Designing a minibinder against phosphinothricin N-acetyltransferase

The binder covers a surface of phosphinothricin N-acetyltransferase where a helix runs beside an exposed strand, with nonpolar side chains between them and polar groups around the rim. All structures and binding outcomes here are computational estimates, and none has been measured.

Target sequence: MGKQLLEAIIKESEAKGFWTLTAGIFPENIPSLRLHQSVGFRKVGIRQRIGKLNGVWRDVILLERRSQIVGID

Starting binder, 85 residues: MTREQVEAIKDIIRKVYETAEENGYKVSESEEEVLEKLERIYEENPEAEVNPSFEDRAGDEGDGSDLAELTFDFGPGITLPIRIQ

Folding the sequences together gives this model.
Amino acid sequence: MGKQLLEAIIKESEAKGFWTLTAGIFPENIPSLRLHQSVGFRKVGIRQRIGKLNGVWRDVILLERRSQIVGID
Amino acid sequence: MTREQVEAIKDIIRKVYETAEENGYKVSESEEEVLEKLERIYEENPEAEVNPSFEDRAGDEGDGSDLAELTFDFGPGITLPIRIQ
């Protein structure tokens, strides 16, 4: 997904009071992992073999972004 | 979920469609269909809490037909997906 779309989702969600976003990314998708981490997502775990792609069950990396401006009290 | 939260989610959805169009992405469902489904979820589940989540599927399939999916999660079995391609 494009960086502009991800940034728009983050900005609008914070403006509307959401303090978390989650993401699920296949481990092989390095560009997406780098993009998400660059905007504040961090890995919180691995969901084992829950994503099926081309007939193969694959792990999905679970990431979470915690807003630093919403829900800080 | 409150009426104010529903309207906030609608604004997020509108922004997603606007941004997708500006960047040449297609969304599988129409904006109207998504907004109507959100209203039905609210009517049927007024006490549900909502949590946005995102799944990036680009780069793993080779055909790239579904690039991403934004999902509003209202609890077990109650989701509102927006598939971006």
């Amino acid at each position: 997904m494009g960086k502009q779309l991800l940034e728009a989702i983050i900005k609008e969600s914070e403006a509307k009071g959401f303090w978390t976003l989650t993401a699920g990314i296949f481990p092989e998708n390095i560009p997406s992992l780098r993009l998400h981490q660059s905007v504040g997502f961090r890995k919180v775990g691995i969901r084992q073999r829950i994503g099926k792609l081309n007939g193969v069950w694959r792990d999905v990396i679970l990431l979470e972004r915690r807003s630093q401006i919403v829900g800080i009290d | 979920m409150t009426r104010e939260q529903v309207e906030a989610i609608k604004d997020i959805i509108r922004k997603v469609y606007e941004t997708a169009e500006e960047n040449g992405y297609k969304v599988s469902e129409s904006e109207e269909e998504v907004l109507e489904k959100l209203e039905r979820i609210y009517e049927e589940n007024p006490e549900a809490e909502v949590n946005p989540s995102f799944e990036d599927r680009a780069g793993d399939e080779g055909d790239g037909s579904d690039l991403a999916e934004l999902t509003f999660d209202f609890g077990p079995g109650i989701t509102l997906p927006i598939r971006i391609q």

The binder's first helix lies along the target helix bearing L5, I9, E12 and K16, while its first strand pairs with target T22 and G24. Mutations are always in the binder. Each variant is made from, and compared with, the working design, meaning the best so far. Its mutations carry forward only where stated.

Problem 1. Binder D11, in the first helix, forms a salt bridge with target K16. In a loop, the A58 backbone hydrogen-bonds to target N29, and D60 touches target L53. Does the D11→R, A58→H, D60→V variant gain or lose predicted affinity?

Solution. It loses predicted affinity. No reliable binding arrangement emerges, so its contacts are unknown. Arginine may repel target K16, but the three mutations cannot be separated.

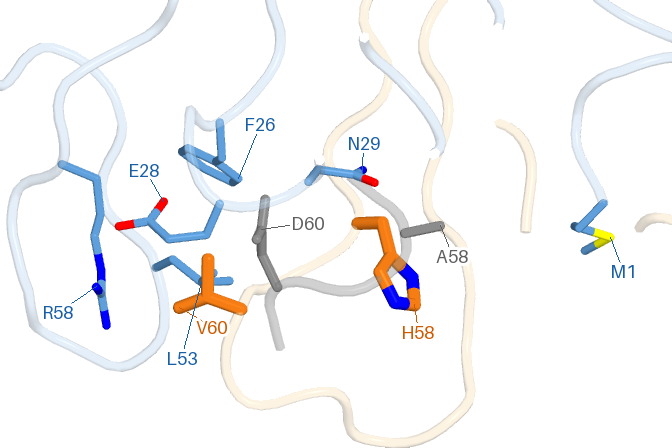
D60→V and A58→H near target F26, N29 and L53, with old side chains gray, new ones orange and target residues blue. Throughout, dashed lines are the polar contacts of just the one model drawn; some don't hold up in repeat predictions, and the text doesn't count them.

Problem 2. In the binder's loops, Y25 hydrogen-bonds to the backbone of target G2, D60 touches target L53, and E61 has no lasting contact. What's the verdict on Y25→K, D60→Q and E61→D?

Solution. Neutral, with predicted binding about unchanged. Q60 reaches target F26 as well as L53, while K25 and D61 have no steady partner. Gains and losses may cancel.

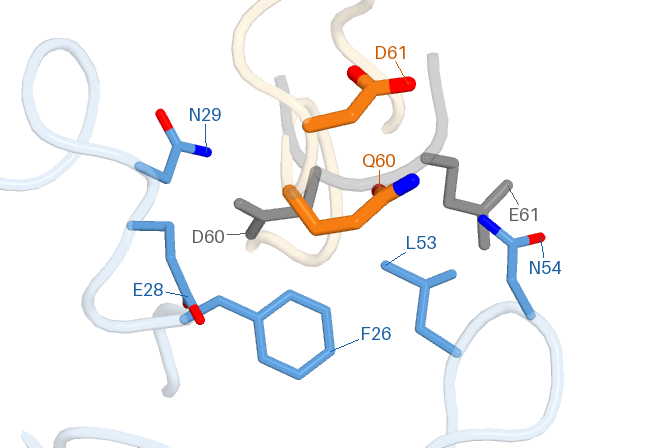
D60→Q and E61→D near target F26, E28 and L53.

Problem 3. Binder P52, in the first strand, rests against target F18 and L21. Is the P52→I variant predicted to bind more tightly than the working design?

Solution. Yes, far more tightly in the model, and it becomes the working design. I52 keeps that packing and adds a backbone hydrogen bond with target T22, while binder F54 gains target L6 and F41 but leaves H36. Proline has no amide hydrogen to donate, so isoleucine probably extends the strand pairing while still suiting the nonpolar patch.

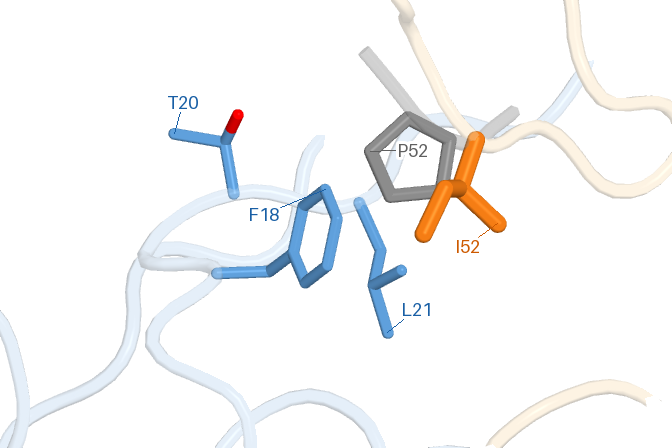
P52→I beside target F18, T20 and L21.

Problem 4. On the same strand, N51 hydrogen-bonds to target T22. Binder D56 pairs with target G24, touches I25, and hydrogen-bonds to N29 and the F26 backbone. Do N51→S and D56→L render the binder less effective in the model?

Solution. Yes, it is predicted to bind less effectively. The binder shifts, S51 loses its contact, and L56 moves to target G2, S32, L35 and H36. Pairing with target G24 disappears, suggesting that the original polar groups help align the strand.

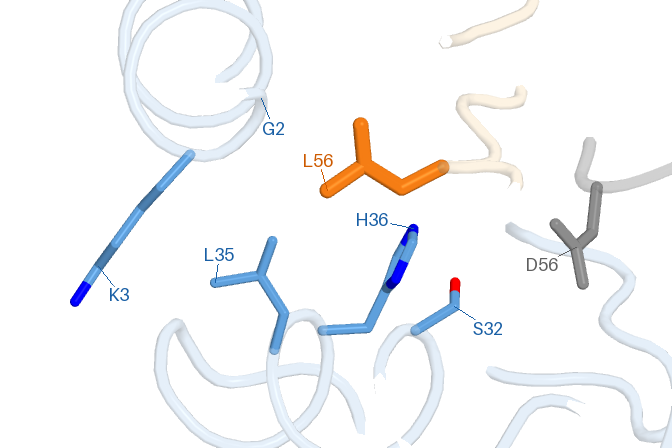
D56→L near target S32, L35 and H36, with the old binder laid onto the new pose.

Problem 5. Binder S53 touches target T22. Binder F54 nestles among target M1, L6, I9, A23 and F41, and binder D56 bonds to target G24, F26 and N29. How do S53→A, F54→L and D56→E change affinity?

Solution. They are predicted to leave it about unchanged. A53 only grazes target T22, L54 packs against target A23 alone, and E56 touches target M1 and H36 and hydrogen-bonds to S32. The backbone pairing survives, which may explain the tolerance.

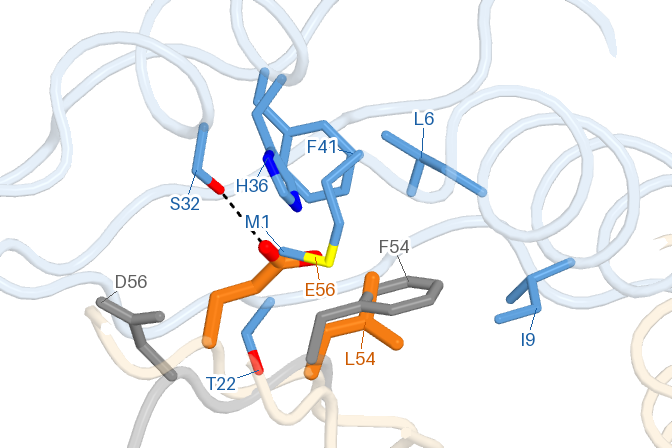
F54→L and D56→E among target M1, T22, S32, H36 and F41.

Problem 6. Binder I9, in the first helix, grazes target F18, and strand residue R57 grazes target F26. Binder Y25 bonds to target G2 and touches L5. Does the I9→A, Y25→V, R57→Y variant gain or lose affinity?

Solution. It loses a great deal of predicted affinity. A9 and Y57 make no lasting contact, and V25 touches target M1 instead. Binder D56 also trades target I25 and F26 for S32. Several small losses may add up, with no single mutation clearly responsible.

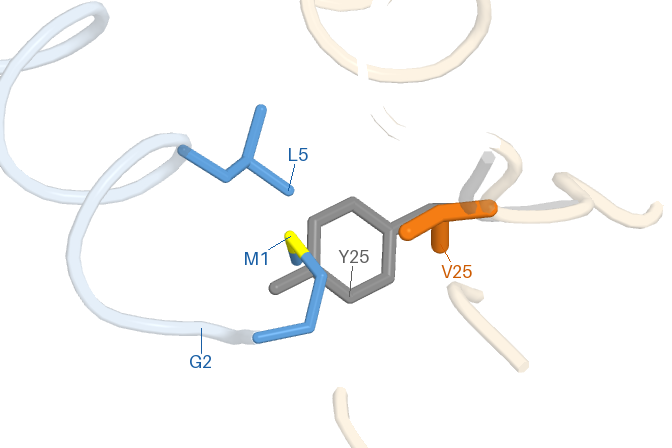
Y25→V near target M1, G2 and L5.

Problem 7. Binder F54 pairs with target T22 and G24 and packs among M1, L6, I9, A23 and F41. Binder loop residue G64 has no steady contact. What's the verdict on F54→L with G64→P?

Solution. Favorable: predicted binding improves, and both mutations enter the working design. L54 keeps the pairing but packs only against target F41, and P64 has no steady partner, so the contacts don't explain the gain. Proline might stiffen the loop, but neither mutation is tested alone.

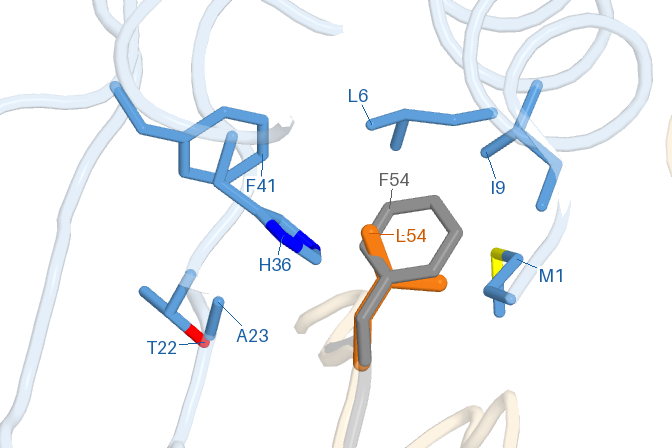
F54→L among target L6, I9, A23 and F41.

Problem 8. Binder K15, in the first helix, lies against target E12. Binder I52 touches target F18 and L21 and pairs with T22. Does the K15→E, I52→V variant bind more tightly than the working design in the model?

Solution. No, it is predicted to bind far less tightly. E15 puts a negative charge beside target E12, so repulsion is a likely contributor. V52 keeps the same partners, but binder V16 loses target I9, and binder N51 loses its bond to target T22.

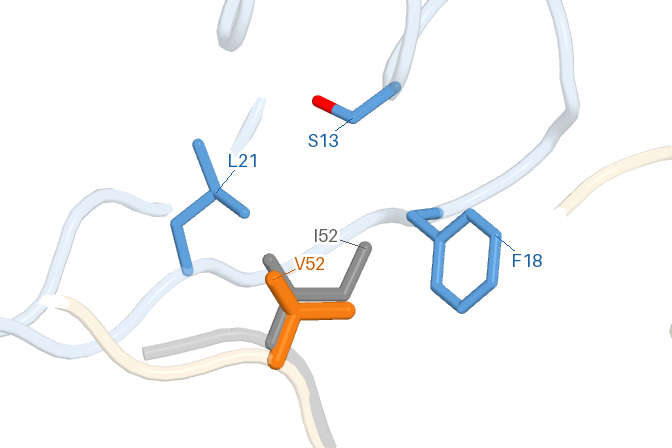
I52→V beside target S13, F18 and L21.

Problem 9. Binder N23, in the first helix, touches target Q4, and binder I52 meets target F18, L21 and T22. Do N23→H and I52→V render the binder less effective?

Solution. Yes, less effective by prediction. Both new residues keep the old partners, so the contacts offer little explanation. Valine, one carbon smaller, may fill the nonpolar patch less snugly.

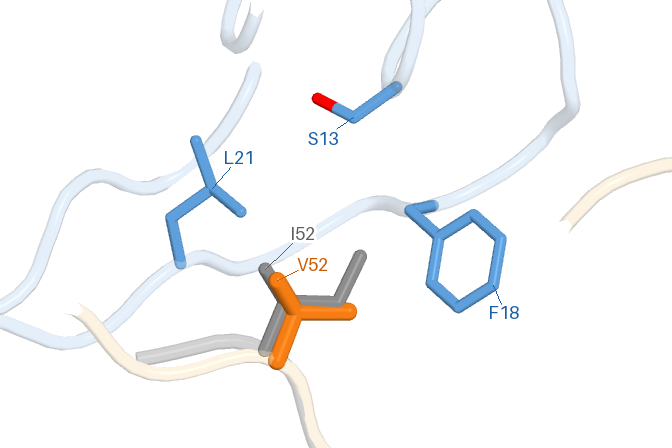
I52→V with target S13, F18 and L21.

Problem 10. Binder K15 lies against target E12, and binder Y25 against target L5. How do K15→L and Y25→G change affinity?

Solution. They are expected to lower it. L15 touches target A8 and E12 but offers no positive charge, and G25 only brushes target M1. Binder T19 and N23 lose target A8 and Q4 respectively, so that end of the helix may sit less securely.

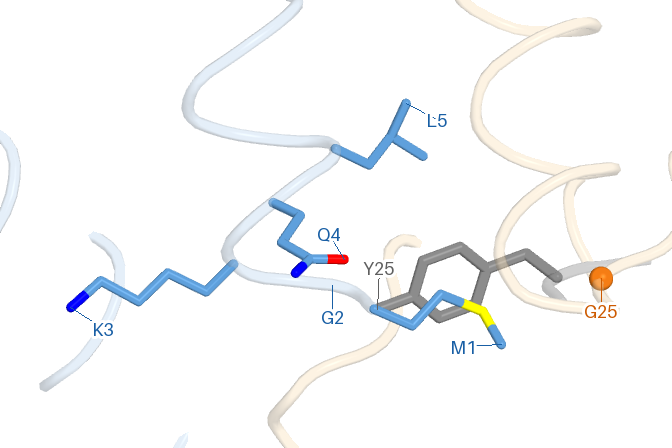
Y25→G near target M1, G2 and L5.

Problem 11. Binder T19, in the first helix, rests on target L5 and A8. Does the T19→V variant gain or lose affinity?

Solution. Neither; predicted affinity is about the same. V19 touches the same residues. Threonine and valine are similarly shaped, and the hydroxyl seems to matter little here.

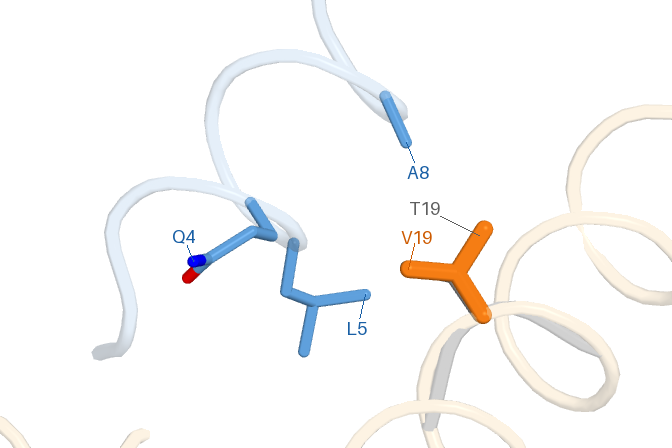
T19→V beside target Q4, L5 and A8.

Problem 12. Binder D56 bonds to target G24, F26 and N29 and touches I25, while binder D60 brushes target N54. What's the verdict on D56→I with D60→L?

Solution. Unfavorable, with weaker predicted binding. I56 still pairs with target G24 and touches M1, I25 and H36, while L60 spreads over target F26, E28, L53 and R58. The added packing apparently cannot replace the hydrogen bonds lost from the aspartate side chain and from binder N51.

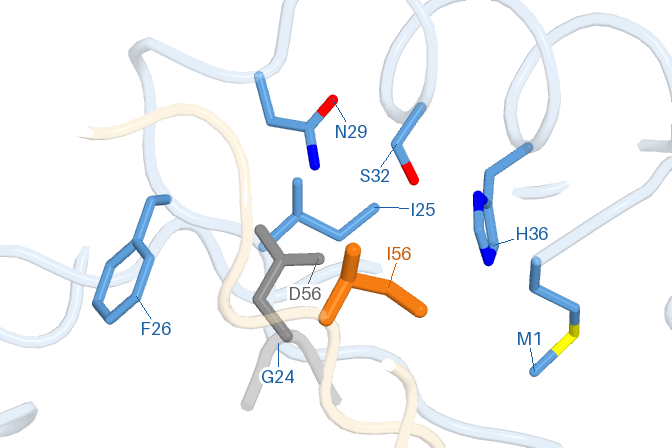
D56→I among target G24, I25, F26, N29 and H36.

Problem 13. Binder V50, just before the first strand, touches target F18. Binder I52 meets target F18, L21 and T22, and binder S53 grazes that same T22. Is the V50→N, I52→V, S53→E variant expected to bind more tightly than the working design?

Solution. No, far less tightly in the model. Side-chain packing looks similar, but V52, though still hydrogen-bonded to target T22, no longer pairs with its backbone, and binder N51 loses its bond there. Frayed pairing and a polar asparagine against target F18 may both contribute.

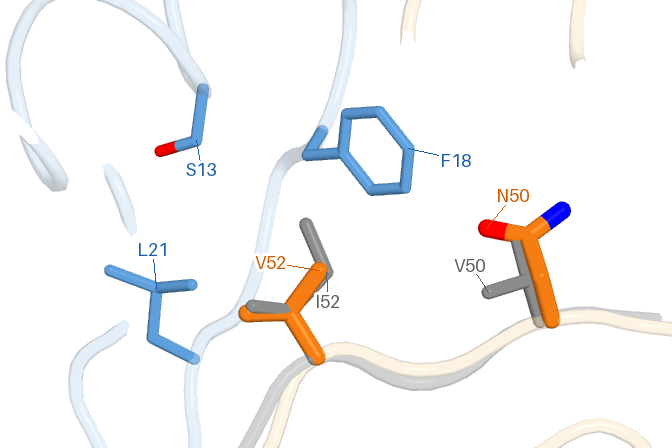
I52→V and V50→N near target S13, F18 and L21.

Problem 14. Binder D56 pairs with target G24, touches I25, and hydrogen-bonds to F26 and N29. Does D56→F render the binder less effective?

Solution. Yes, predicted binding is far weaker. F56 touches only target H36, and binder N51 loses its bond to target T22. This lone mutation suggests that a bulky ring cannot replace a small hydrogen-bonding group at this end of the strand.

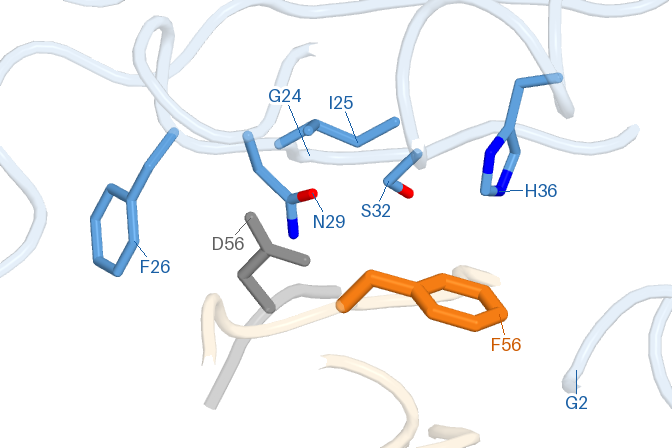
D56→F among target G24, F26, N29 and H36.

Problem 15. Binder V16, in the first helix, sits against target L5 and I9. Binder L54 pairs with target T22 and G24 and touches F41, while binder P64 has no steady contact. How do V16→K, L54→F and P64→G change affinity?

Solution. They sharply lower predicted affinity, and the binder cannot be placed reliably. The last two mutations simply restore the design from Problem 3, which has a defined interface, so V16→K is implicated. It probably forces a charge against nonpolar side chains.

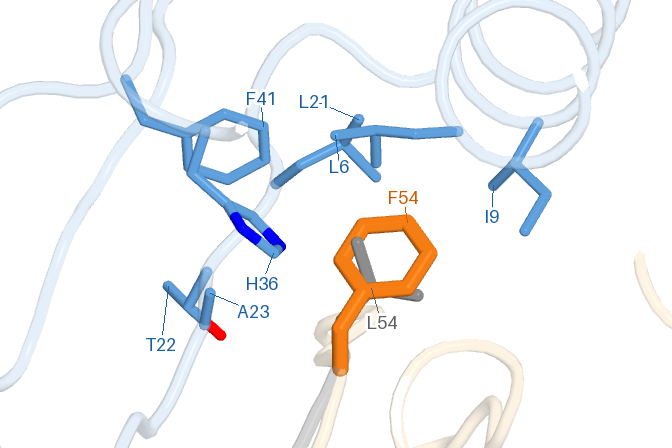
L54→F among target L6, I9, A23 and F41.

Problem 16. Binder A8, in the first helix, touches target K16. Binder Y42, in the second helix, has no steady contact, and loop residue A58 grazes target K52 and L53. Does the A8→G, Y42→H, A58→P variant gain or lose affinity?

Solution. It gains predicted affinity, and all three mutations join the working design. P58 rests on target F26, G8 brushes target K16 and F18, and H42 has no steady partner. Binder D56 gains packing and a hydrogen bond with target M1, though some contacts elsewhere lapse. Proline against an aromatic ring is a plausible benefit, but its share is not isolated.

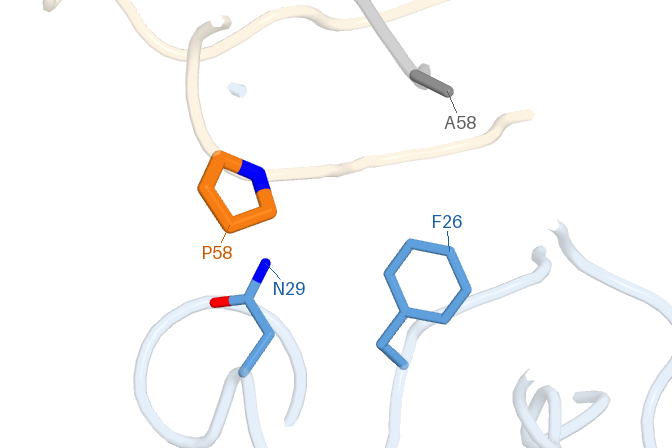
A58→P near target F26 and N29, with the old binder laid onto the new pose.

Problem 17. Binder I52 touches target F18 and L21, and binder L54 now touches target M1, I9 and A23. Both pair with the target strand. What's the verdict on I52→V with L54→P?

Solution. Strongly unfavorable, with much weaker predicted binding and no dependable placement. Proline removes a backbone hydrogen-bond donor in mid-strand, which likely disrupts pairing, and valine may add to the loss.

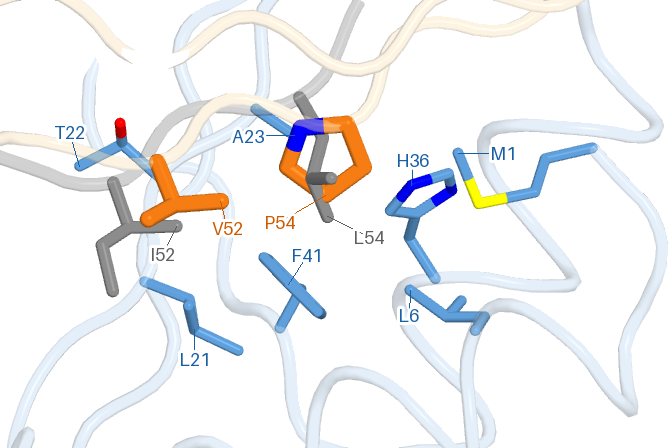
L54→P and I52→V near target L21, T22 and A23.

Problem 18. Binder I12, in the first helix, touches target E12, S13 and F18. Along the paired strand, L54 meets target M1, I9 and A23, and D56 now bonds to target M1, G24 and S32. Does the I12→D, L54→A, D56→H variant bind more tightly than the working design in the model?

Solution. No, it is predicted to bind far less tightly, and no trustworthy complex emerges. An acid near target E12, reduced nonpolar bulk and the missing carboxylate at binder position 56 could each contribute.

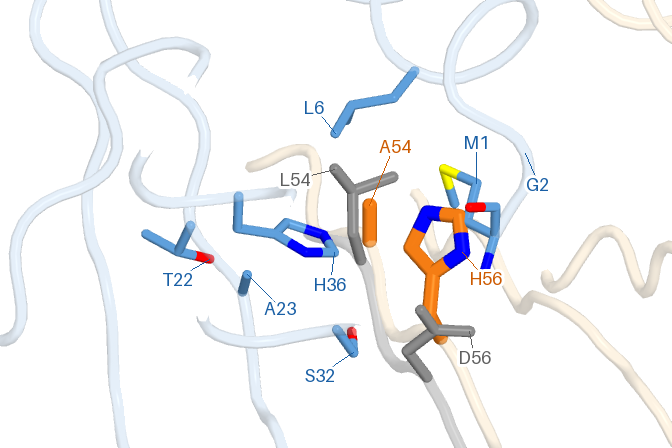
D56→H and L54→A near target M1, A23 and S32, with the variant laid onto the earlier design's pose.

Problem 19. Binder T19 still rests on target L5 and A8. Does T19→V render the current working design less effective?

Solution. No, it is predicted to be about equally effective, and threonine stays. V19 touches target L5 but not A8, and binder P58 gains target N29. The position again seems to accept either side chain.

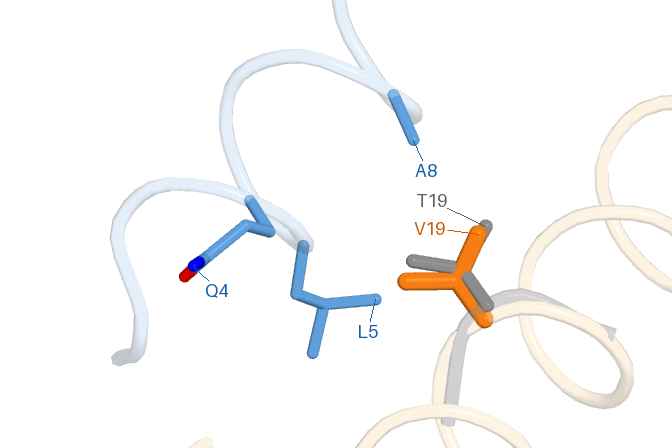
T19→V with target Q4, L5 and A8.

The best design overall is the variant from Problem 16, carrying A8→G, Y42→H, P52→I, F54→L, A58→P and G64→P. Its interface is modelled with confidence, and it is predicted to bind far better than the starting binder.

Final sequence: MTREQVEGIKDIIRKVYETAEENGYKVSESEEEVLEKLERIHEENPEAEVNISLEDRPGDEGDPSDLAELTFDFGPGITLPIRIQ

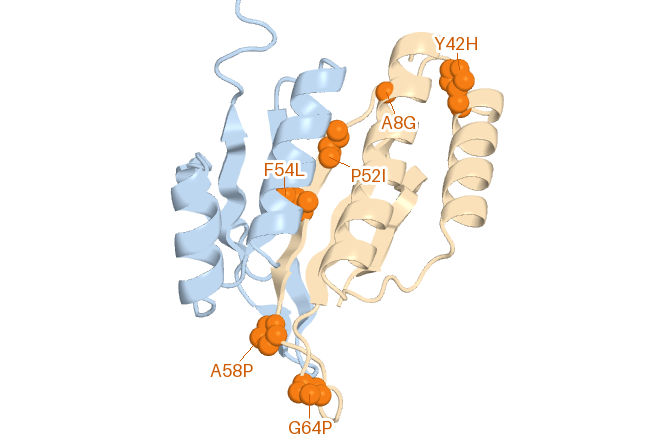
The final complex, with the target pale blue, the binder pale orange and side chains that differ from the start as orange spheres.

The predictions favor a binder strand that pairs fully with target T22 and G24. Isoleucine at binder position 52 gives the clearest gain, supplying a backbone donor while covering target F18 and L21. Position 54 suits a large nonpolar residue, leucine or phenylalanine. Position 56 favors a hydrogen-bonding carboxylate: aspartate, or glutamate in one combined variant. Prolines at loop positions 58 and 64 accompany gains, though neither is tested alone.

On the binder's helix, the predictions favor keeping nonpolar I12 and V16, with D11 and K15 facing the opposite charges of target K16 and E12. Position 19 takes threonine or valine. They argue against proline at 52 or 54, nonpolar replacements at 56 and lysine at 16. Acids at 12 or 15 and valine at 52 also look best avoided, although these appear only alongside other mutations.